# Tuning a nanobody against a VOC family protein

The target is a VOC family protein from Streptomycetaceae: MPPSIGSIDQLGYVVKDVEAAMRHWTTNLGVGPFFYFPQAAVGRTFYLGEPTDARIAVGIAQAGDVQIELIQQLNPQAPSAYRDFLEERGEGLHHVGHFVTGEGDDTYDAFLARFAEADVEPYHHGDSGPGSRFAYLPTEEHGGTVVEVIETAQWGGFFDAIRAAAAGWDGSDPVREITVP

The starting nanobody, numbered sequentially along its chain: DVQLVESGGGLVQPGGSLRLSCAASGFPFYVFAMGWFRQAPGKEREFIGAISNSGGKTYYAVSEKGRFTISRDNSKNTLYLQMNSLRPEDTAVYYCAAILGTRSVSREEKYVYWGQGTLVTVSS

Predicted complex (target, then binder):
Amino acid sequence: MPPSIGSIDQLGYVVKDVEAAMRHWTTNLGVGPFFYFPQAAVGRTFYLGEPTDARIAVGIAQAGDVQIELIQQLNPQAPSAYRDFLEERGEGLHHVGHFVTGEGDDTYDAFLARFAEADVEPYHHGDSGPGSRFAYLPTEEHGGTVVEVIETAQWGGFFDAIRAAAAGWDGSDPVREITVP
Amino acid sequence: DVQLVESGGGLVQPGGSLRLSCAASGFPFYVFAMGWFRQAPGKEREFIGAISNSGGKTYYAVSEKGRFTISRDNSKNTLYLQMNSLRPEDTAVYYCAAILGTRSVSREEKYVYWGQGTLVTVSS
């Protein structure tokens, strides 16, 4: 059986200026509010099998059933999927993401095992703590995108909260900053 | 699924102390500010205080200034309320709750997740 990516739950963009991008999405596209991490929490990150100190700023908002993630790398020389994308393609849509439930065969490990059987391995992976793993698969053939798998045990309640904030949003307080120590 | 579970309630004599705990799961605790509320019999639920996601800022209702201390331990996903010099008027069900950001911490309608509450009774 061929591997399946499941539902597309997130669209991830690499941008040069995340604050400008959030202003565009909220003001011109009516998507918000954004929850803005000027420096995202960092666990361990690996690029092509090697540790990297890539650091990112992230803005996250809900658009209907799909999460919009805007990513700016803060230290542009550090190796990462984001550096490569920006250098090779400029700003744009980098990945589609699937949020695993952690139940049955919809788990992070099972997802990656199915793609490994098809000789597709992550080129960039990491976490921001327990239950928060993520991985990017090099799936861009034929104009496709990177596929991301995202573990939700830690962040699910946050994702539910941003969905609730988007429901009936009136345009007020469009960017809500979260500083993580 | 998100859960907030209060514990540490019970019967205490006037002048005594209690420490309430709130155990959190299902969301990144260190991202959320947390609040304490209480509801005495026959009264509206009232704000006691809140603490920022990092623990670096605390906010207290004017009426509770000095007797109650809010703290959190992000490594244990736990929020605390230390209550000292308890009076019969402090008898209430105490609730912990979670909110994104600190702009509206006293407004209960802005809190997205709530515990079931724990009863504190102050009487001789």
């Amino acid at each position: 059986m061929p591997p399946s990516i499941g539902s597309i739950d997130q669209l991830g963009y690499v941008v040069k200026d995340v604050e400008a991008a959030m202003r565009h999405w909220t003001t011109n596209l009516g998507v918000g509010p954004f929850f803005y991490f000027p420096q995202a929490a960092v666990g361990r990150t690996f690029y092509l099998g090697e540790p990297t100190d890539a650091r990112i700023a992230v803005g996250i908002a809900q658009a209907g059933d799909v999460q919009i993630e805007l990513i700016q790398q803060l230290n542009p020389q550090a190796p990462s999927a984001y550096r490569d994308f920006l250098e090779e393609r400029g700003e744009g849509l980098h990945h589609v993401g699937h949020f695993v439930t952690g139940e049955g065969d919809d788990t992070y490990d099972a997802f990656l095992a199915r793609f490994a059987e098809a000789d597709v391995e992550p080129y960039h992976h990491g976490d921001s703590g327990p239950g928060s793993r993520f991985a990017y698969l090099p799936t861009e053939e034929h104009g496709g995108t990177v596929v991301e798998v995202i573990e939700t045990a830690q962040w699910g309640g946050f994702f539910d909260a941003i969905r609730a904030a988007a429901a009936g949003w009136d345009g007020s307080d469009p960017v809500r900053e979260i500083t993580v120590p | 699924d998100v859960q907030l579970v209060e514990s540490g309630g019970g019967l205490v004599q006037p002048g005594g102390s209690l420490r309430l705990s709130c155990a959190a799961s299902g969301f990144p605790f260190y991202v959320f500010a947390m609040g304490w509320f209480r509801q005495a019999p026959g009264k509206e639920r009232e704000f006691i205080g809140a603490i920022s996601n990092s623990g670096g800022k605390t906010y207290y209702a004017v009426s509770e200034k000095g007797r109650f201390t809010i703290s959190r331990d992000n490594s244990k996903n736990t929020l605390y309320l230390q209550m000292n010099s308890l009076r019969p008027e402090d008898t209430a069900v105490y609730y912990c709750a979670a909110i994104l950001g600190t702009r509206s911490v006293s407004r209960e309608e802005k809190y997205v997740y709530w515990g079931q509450g724990t009863l504190v009774t102050v009487s001789s």

All structures and binding effects here are computed, not measured.

## CDR1 and the target helix

Problem: What would you expect swapping the binder's glycine 26 to alanine to do to binding?

Solution: It is predicted to weaken it greatly, so the starting design remains the template. Gly26 makes a backbone-to-backbone hydrogen bond with target Gly157, whereas the mutant cannot be placed reliably. The bond may need a backbone shape that glycine adopts most easily.

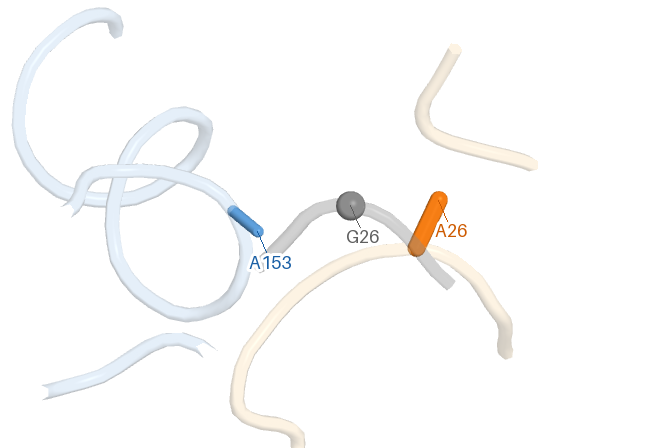
Glycine 26 to alanine beside target Ala153, with the old residue gray, the new orange and the target's blue. Here and below, any dashes link polar atoms that lie close in one sampled model; the description keeps to bonds found in a majority of the models.

Problem: How does valine 31 to leucine affect the bound state?

Solution: The modelled complex is destabilised. Val31 nestles among target Phe37, Trp155, Phe158 and Ile178, but with leucine the binding position becomes uncertain. The longer side chain probably overfills this hydrophobic pocket.

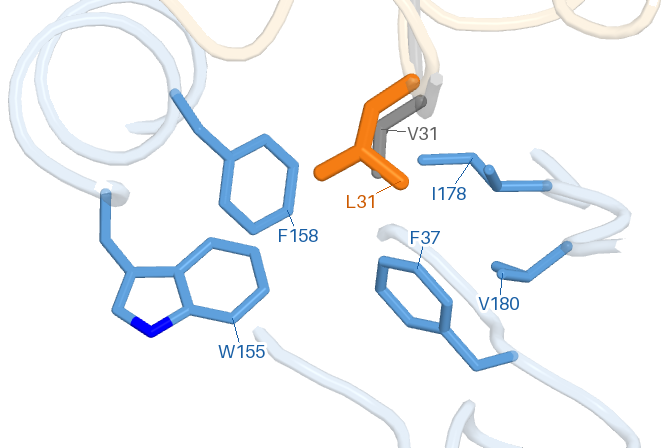
Valine 31 to leucine among target Phe37, Trp155, Phe158 and Ile178.

Problem: Tag the proline 28 to glutamine mutant: better, worse or tie?

Solution: Far worse, by prediction. Pro28 rests against target Gln154, Trp155 and Phe158, and the mutant finds no convincing fit. Flexible, polar glutamine seems a poor substitute for a rigid ring beside aromatic side chains.

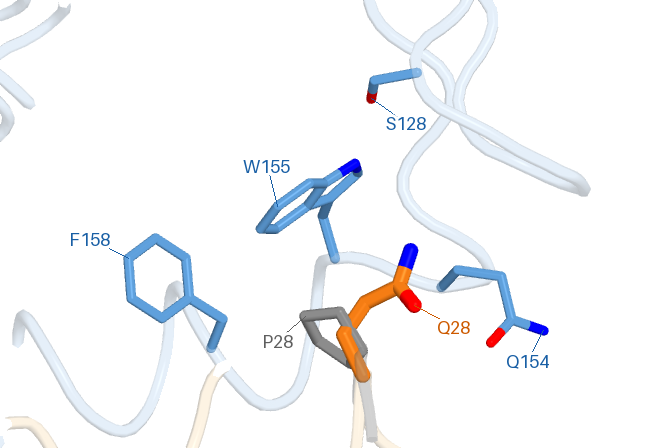
Proline 28 to glutamine near target Gln154, Trp155 and Phe158.

## The CDR3 rim

Problem: What might valine 112 to aspartate do to binding strength?

Solution: It is predicted to strengthen it, and this mutant becomes the template. Either residue only grazes target Ala161, so the contacts do not explain the gain.

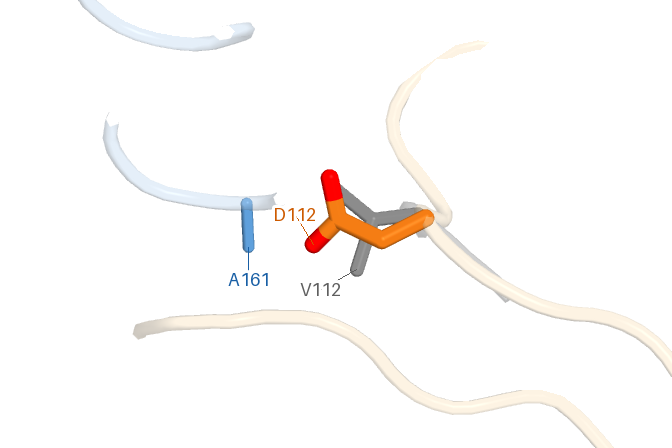
Valine 112 to aspartate beside target Ala161.

Problem: How would you characterise the impact of arginine 103 to threonine?

Solution: The computed bound state is stabilised, and the swap is kept. Arg103 forms a salt bridge with target Asp173 in the starting design but hardly reaches it in the template, and threonine is similarly marginal. The benefit may be indirect: binder Tyr30 gains a hydrogen bond to the backbone of target Ser128, and binder Ser54 meets target Pro181.

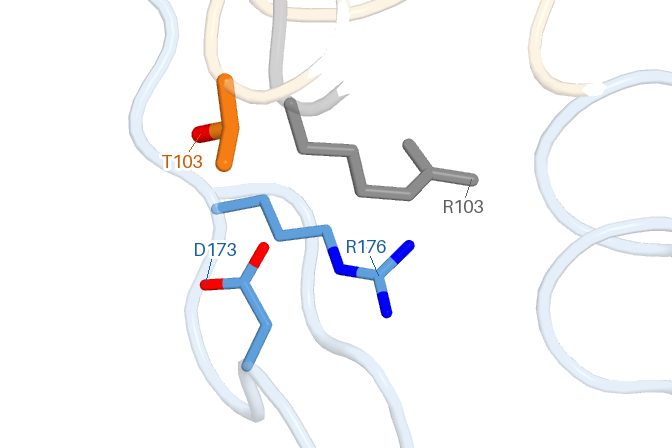
Arginine 103 to threonine near target Asp173 and Arg176.

## The helix face and neighbouring loops

Problem: Is glycine 26 to leucine better, worse or a tie?

Solution: Worse, in the prediction. The hydrogen bond to target Gly157 gives way to a glancing contact with target Gln154. Binder Phe27 also leaves Gly157, and binder Tyr30 loses target Ala41 and Ser128, suggesting that CDR1 shifts.

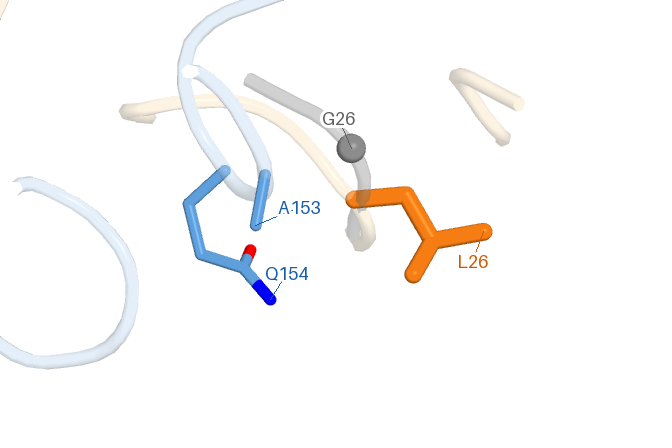
Glycine 26 to leucine beside target Ala153 and Gln154.

Problem: What would you expect from glycine 26 to asparagine together with phenylalanine 32 to asparagine?

Solution: Much weaker predicted binding. In the template, Gly26 bonds to target Gly157 and Phe32 lies against target Phe158 and Ala161. The mutant has no dependable placement, and either swap could be responsible.

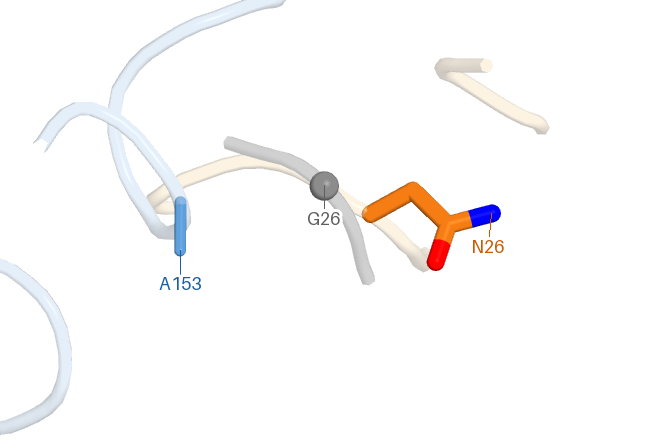
Glycine 26 to asparagine beside target Ala153.

Problem: How does the bound state respond to threonine 103 to proline?

Solution: It is essentially unaltered in the model, and the template keeps threonine. A faint contact with target Asp173 disappears, as does binder Ser54's contact with target Pro181, so neither appears essential.

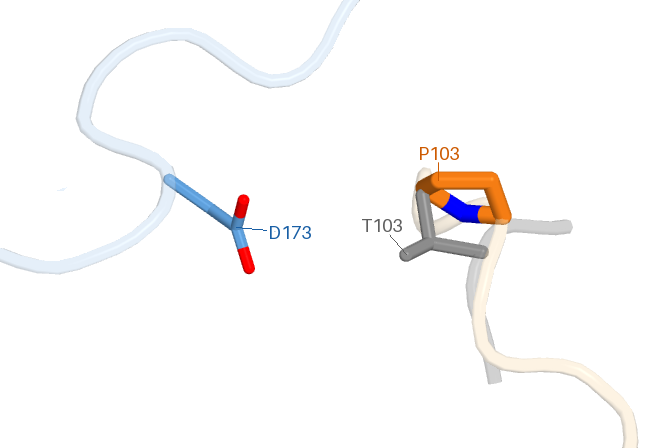
Threonine 103 to proline near target Asp173.

Problem: Better, worse or tie for tyrosine 30 to phenylalanine plus serine 54 to aspartate?

Solution: Better, as computed, and both swaps enter the template. Without its hydroxyl, residue 30 loses the bond to target Ser128, but it keeps target Ala41 and Val180 and adds Trp155. In CDR2, residue 54 trades target Pro181 for a brush with Thr179. Closer hydrophobic packing is a plausible cause, though neither swap is tested alone.

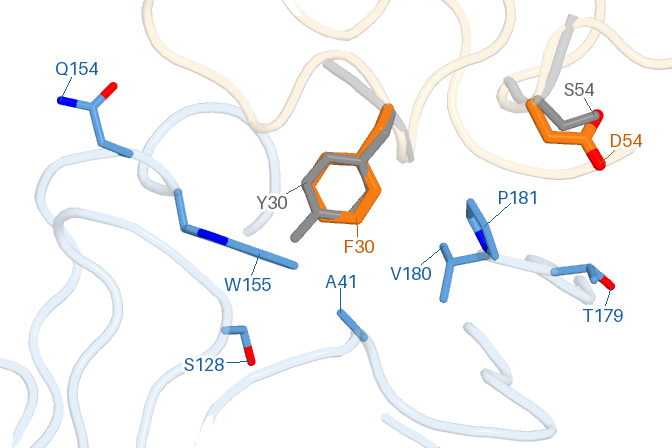
Tyrosine 30 to phenylalanine and serine 54 to aspartate, with target Ala41, Trp155, Thr179, Val180 and Pro181.

Problem: What happens to binding with phenylalanine 27 to leucine and phenylalanine 32 to arginine?

Solution: It is expected to weaken sharply. Phe27 normally covers target Gly157, and Phe32 meets target Phe158 and Ala161, but this mutant yields no trustworthy arrangement. Burying a charge against that nonpolar patch may be costly.

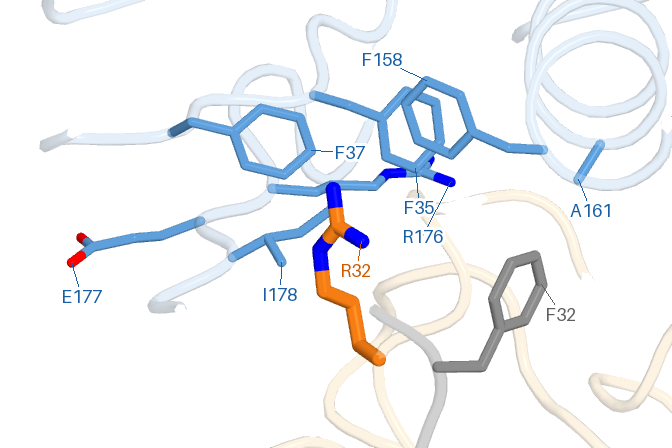
Phenylalanine 32 to arginine, laid onto the template's pose, near target Phe35, Phe158 and Ala161.

Problem: What is the impact of proline 28 to methionine on the bound state?

Solution: The modelled complex is strongly destabilised. Methionine keeps target Trp155 but exchanges Phe158 for Gln154. Binder Gly26 and Phe27 both lose target Gly157, and binder Phe30 loses Trp155. Since glutamine also fares badly, proline's shape probably matters more than hydrophobicity alone.

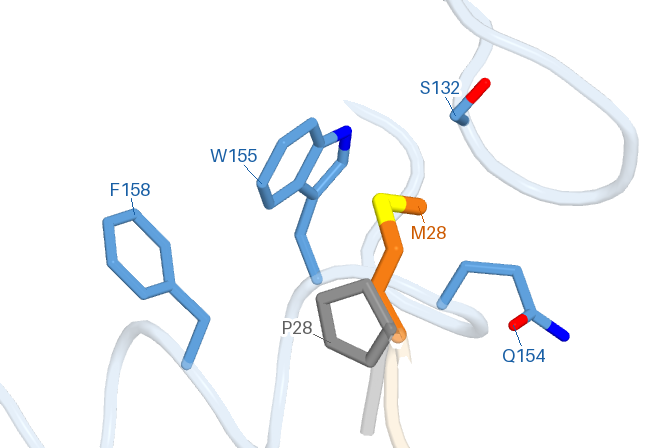
Proline 28 to methionine near target Gln154, Trp155 and Phe158.

Problem: How would you tag proline 28 to methionine combined with threonine 102 to histidine?

Solution: Far worse, by prediction. Met28 contacts target Trp155 and forms a backbone hydrogen bond with Gln154, but again lacks Phe158, while binder Val31 loses Trp155. In CDR3, histidine skims target Glu177 where threonine had no lasting partner, without rescuing the methionine mutant.

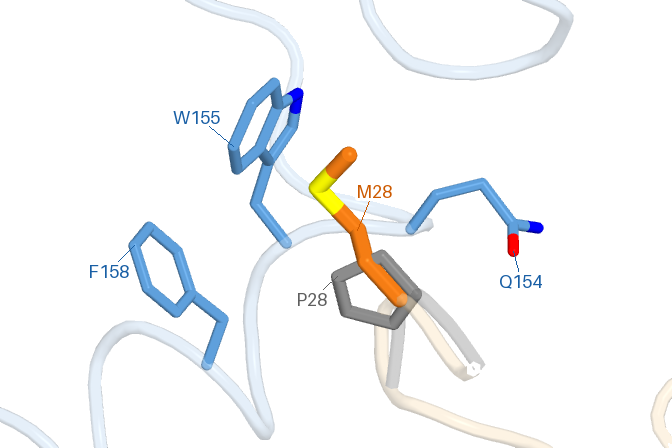
Proline 28 to methionine in the double mutant, with target Gln154, Trp155 and Phe158.

Problem: What should glycine 101 to isoleucine with threonine 103 to arginine do to binding, if anything?

Solution: They are predicted to weaken it. Ile101 reaches target Arg176, where glycine had no regular contact, and Arg103 turns a light touch on target Asp173 into a salt bridge. However, binder Leu100 loses target Ile178. The added contacts bring no net benefit, consistent with the earlier preference for threonine over arginine.

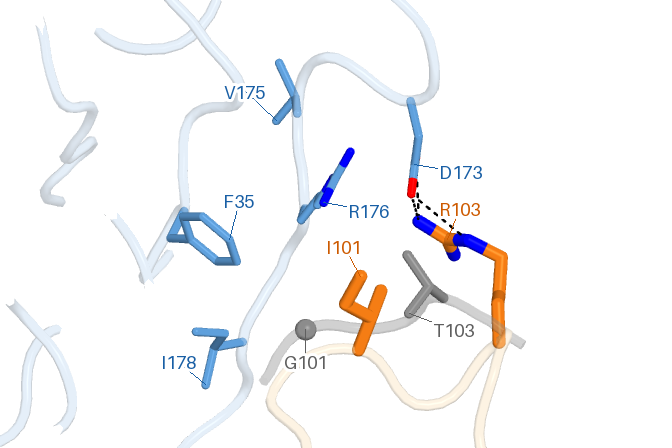
Glycine 101 to isoleucine and threonine 103 to arginine near target Asp173, Arg176 and Ile178.

Problem: How do glycine 26 to arginine and aspartate 112 to glycine affect the complex?

Solution: The computed bound state is greatly destabilised. Arg26 loses the backbone bond and merely skirts target Ala153, Gln154 and Gly157, while residue 112 gives up target Ala161, which aspartate leans on in this template. Binder Phe27 and Leu100 shed contacts too. This mutant alone cannot apportion the loss.

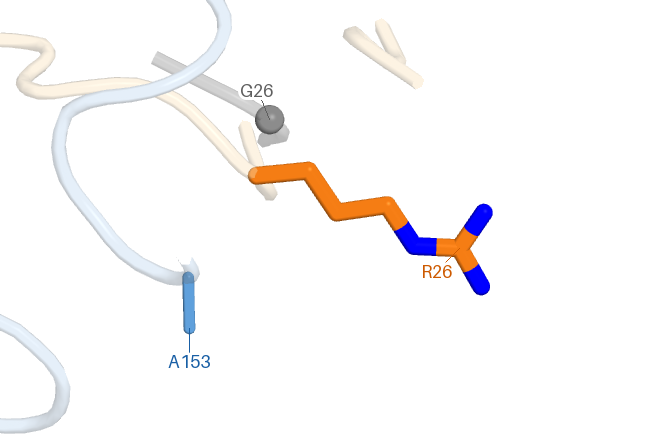
Glycine 26 to arginine beside target Ala153.

## The aromatic pocket and its flanks

Problem: Tag valine 31 to threonine as better, worse or tie.

Solution: A predicted tie, so valine stays. Threonine has a similar branched shape and retains target Phe37, Trp155, Phe158 and Ile178. Taken with the leucine result, this suggests that the pocket cares more about fit than about a little polarity.

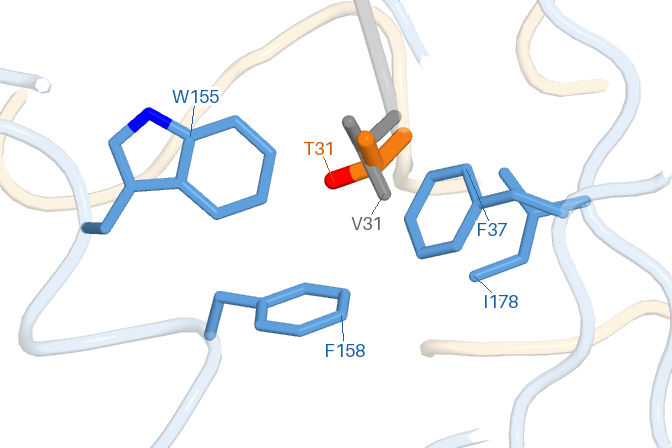
Valine 31 to threonine among target Phe37, Trp155, Phe158 and Ile178.

Problem: What would you expect phenylalanine 27 to glutamine plus phenylalanine 32 to valine to do?

Solution: Predicted binding falls steeply. The rings that met target Gly157, Phe158 and Ala161 are gone, and no clear binding position emerges. Lost nonpolar surface is a likely reason, though the swaps cannot be separated.

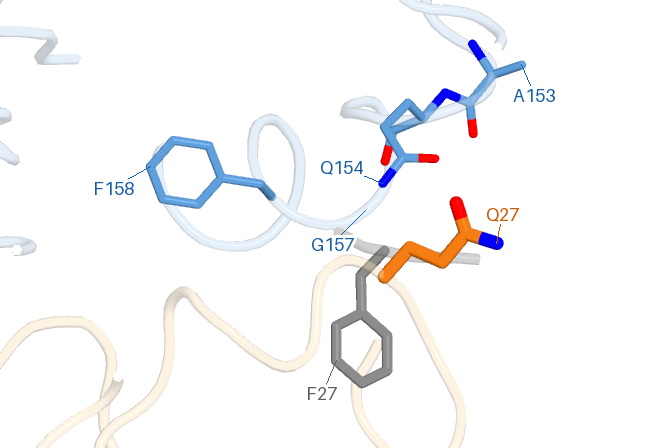
Phenylalanine 27 to glutamine near target Gln154, Gly157 and Phe158.

Problem: How would you characterise the effect of phenylalanine 27 to leucine alone?

Solution: The modelled bound state is about as stable, and the template is unchanged. Leucine covers target Gly157 as phenylalanine does. This points to arginine at binder position 32 as the main liability when those swaps are paired.

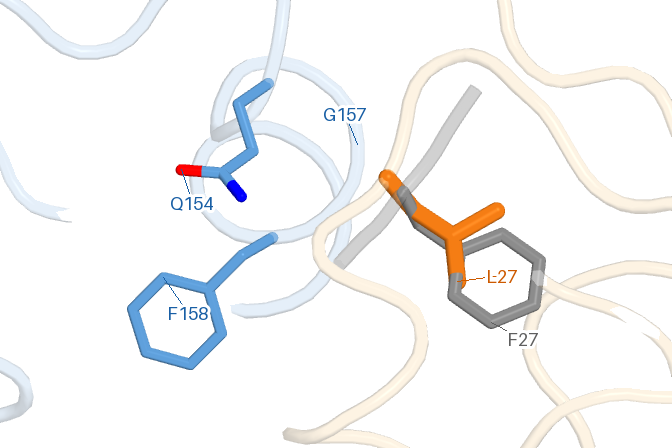
Phenylalanine 27 to leucine near target Gln154, Gly157 and Phe158.

Problem: Better, worse or tie for aspartate 112 to glycine by itself?

Solution: Worse, as computed, so aspartate stays. The contact with target Ala161 vanishes, and binder Leu100 loses target Ile178, perhaps because glycine loosens CDR3. The drop is smaller than when glycine 26 to arginine accompanies it, implying that arginine adds its own cost.

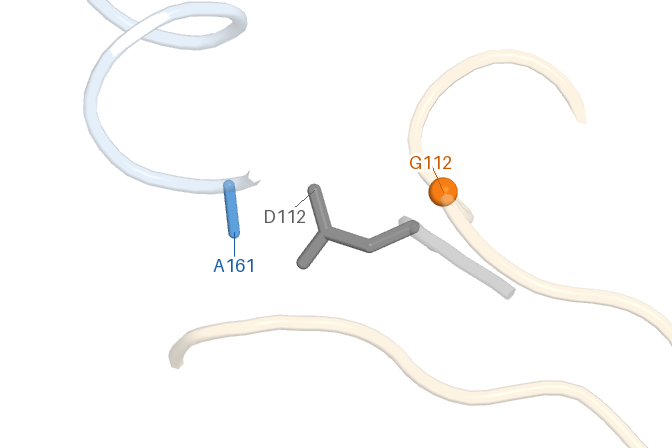
Aspartate 112 to glycine beside target Ala161.

## The whole interface

The best design combines tyrosine 30 to phenylalanine, serine 54 to aspartate, arginine 103 to threonine and valine 112 to aspartate. It is predicted to bind far better than the start, with a confidently modelled interface.

Its sequence: DVQLVESGGGLVQPGGSLRLSCAASGFPFFVFAMGWFRQAPGKEREFIGAISNDGGKTYYAVSEKGRFTISRDNSKNTLYLQMNSLRPEDTAVYYCAAILGTTSVSREEKYDYWGQGTLVTVSS

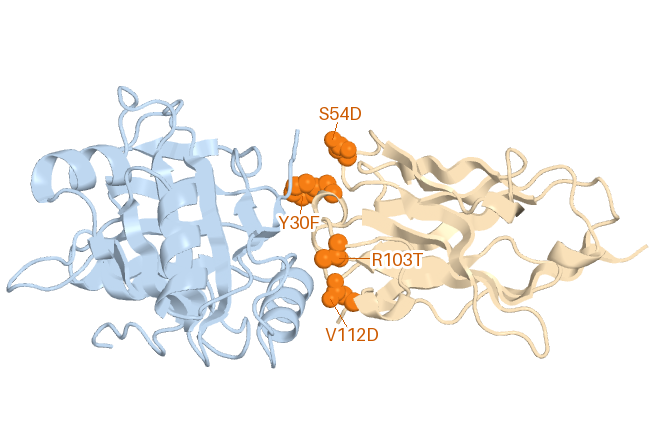
The final complex, with the target pale blue, the binder pale orange and side chains that differ from the start as orange spheres.

The predictions favor a CDR1 that closely fits the target surface around Trp155, Gly157 and Phe158. On the binder, that means glycine at 26 for the backbone hydrogen bond, proline at 28, a small branched residue such as valine or threonine at 31, and probably phenylalanine at 32, which is only ever changed alongside another swap. Position 27 accepts phenylalanine or leucine, and Phe30 and Asp54 are favored as a pair.

Beyond CDR1, binder Leu100 sits against target Phe35, Phe158, Ala161 and Ile178, while binder Asn53 and Tyr113 hydrogen-bond to the target backbone at Thr179 and Gly157 respectively. Alternatives at these positions are untested. At the rim, the predictions prefer aspartate to valine or glycine at 112, and threonine or proline to arginine at 103.

They argue against adding a side chain at 26, replacing the proline at 28, lengthening residue 31, putting a charge at 32, or assuming that a salt bridge to target Asp173 must help.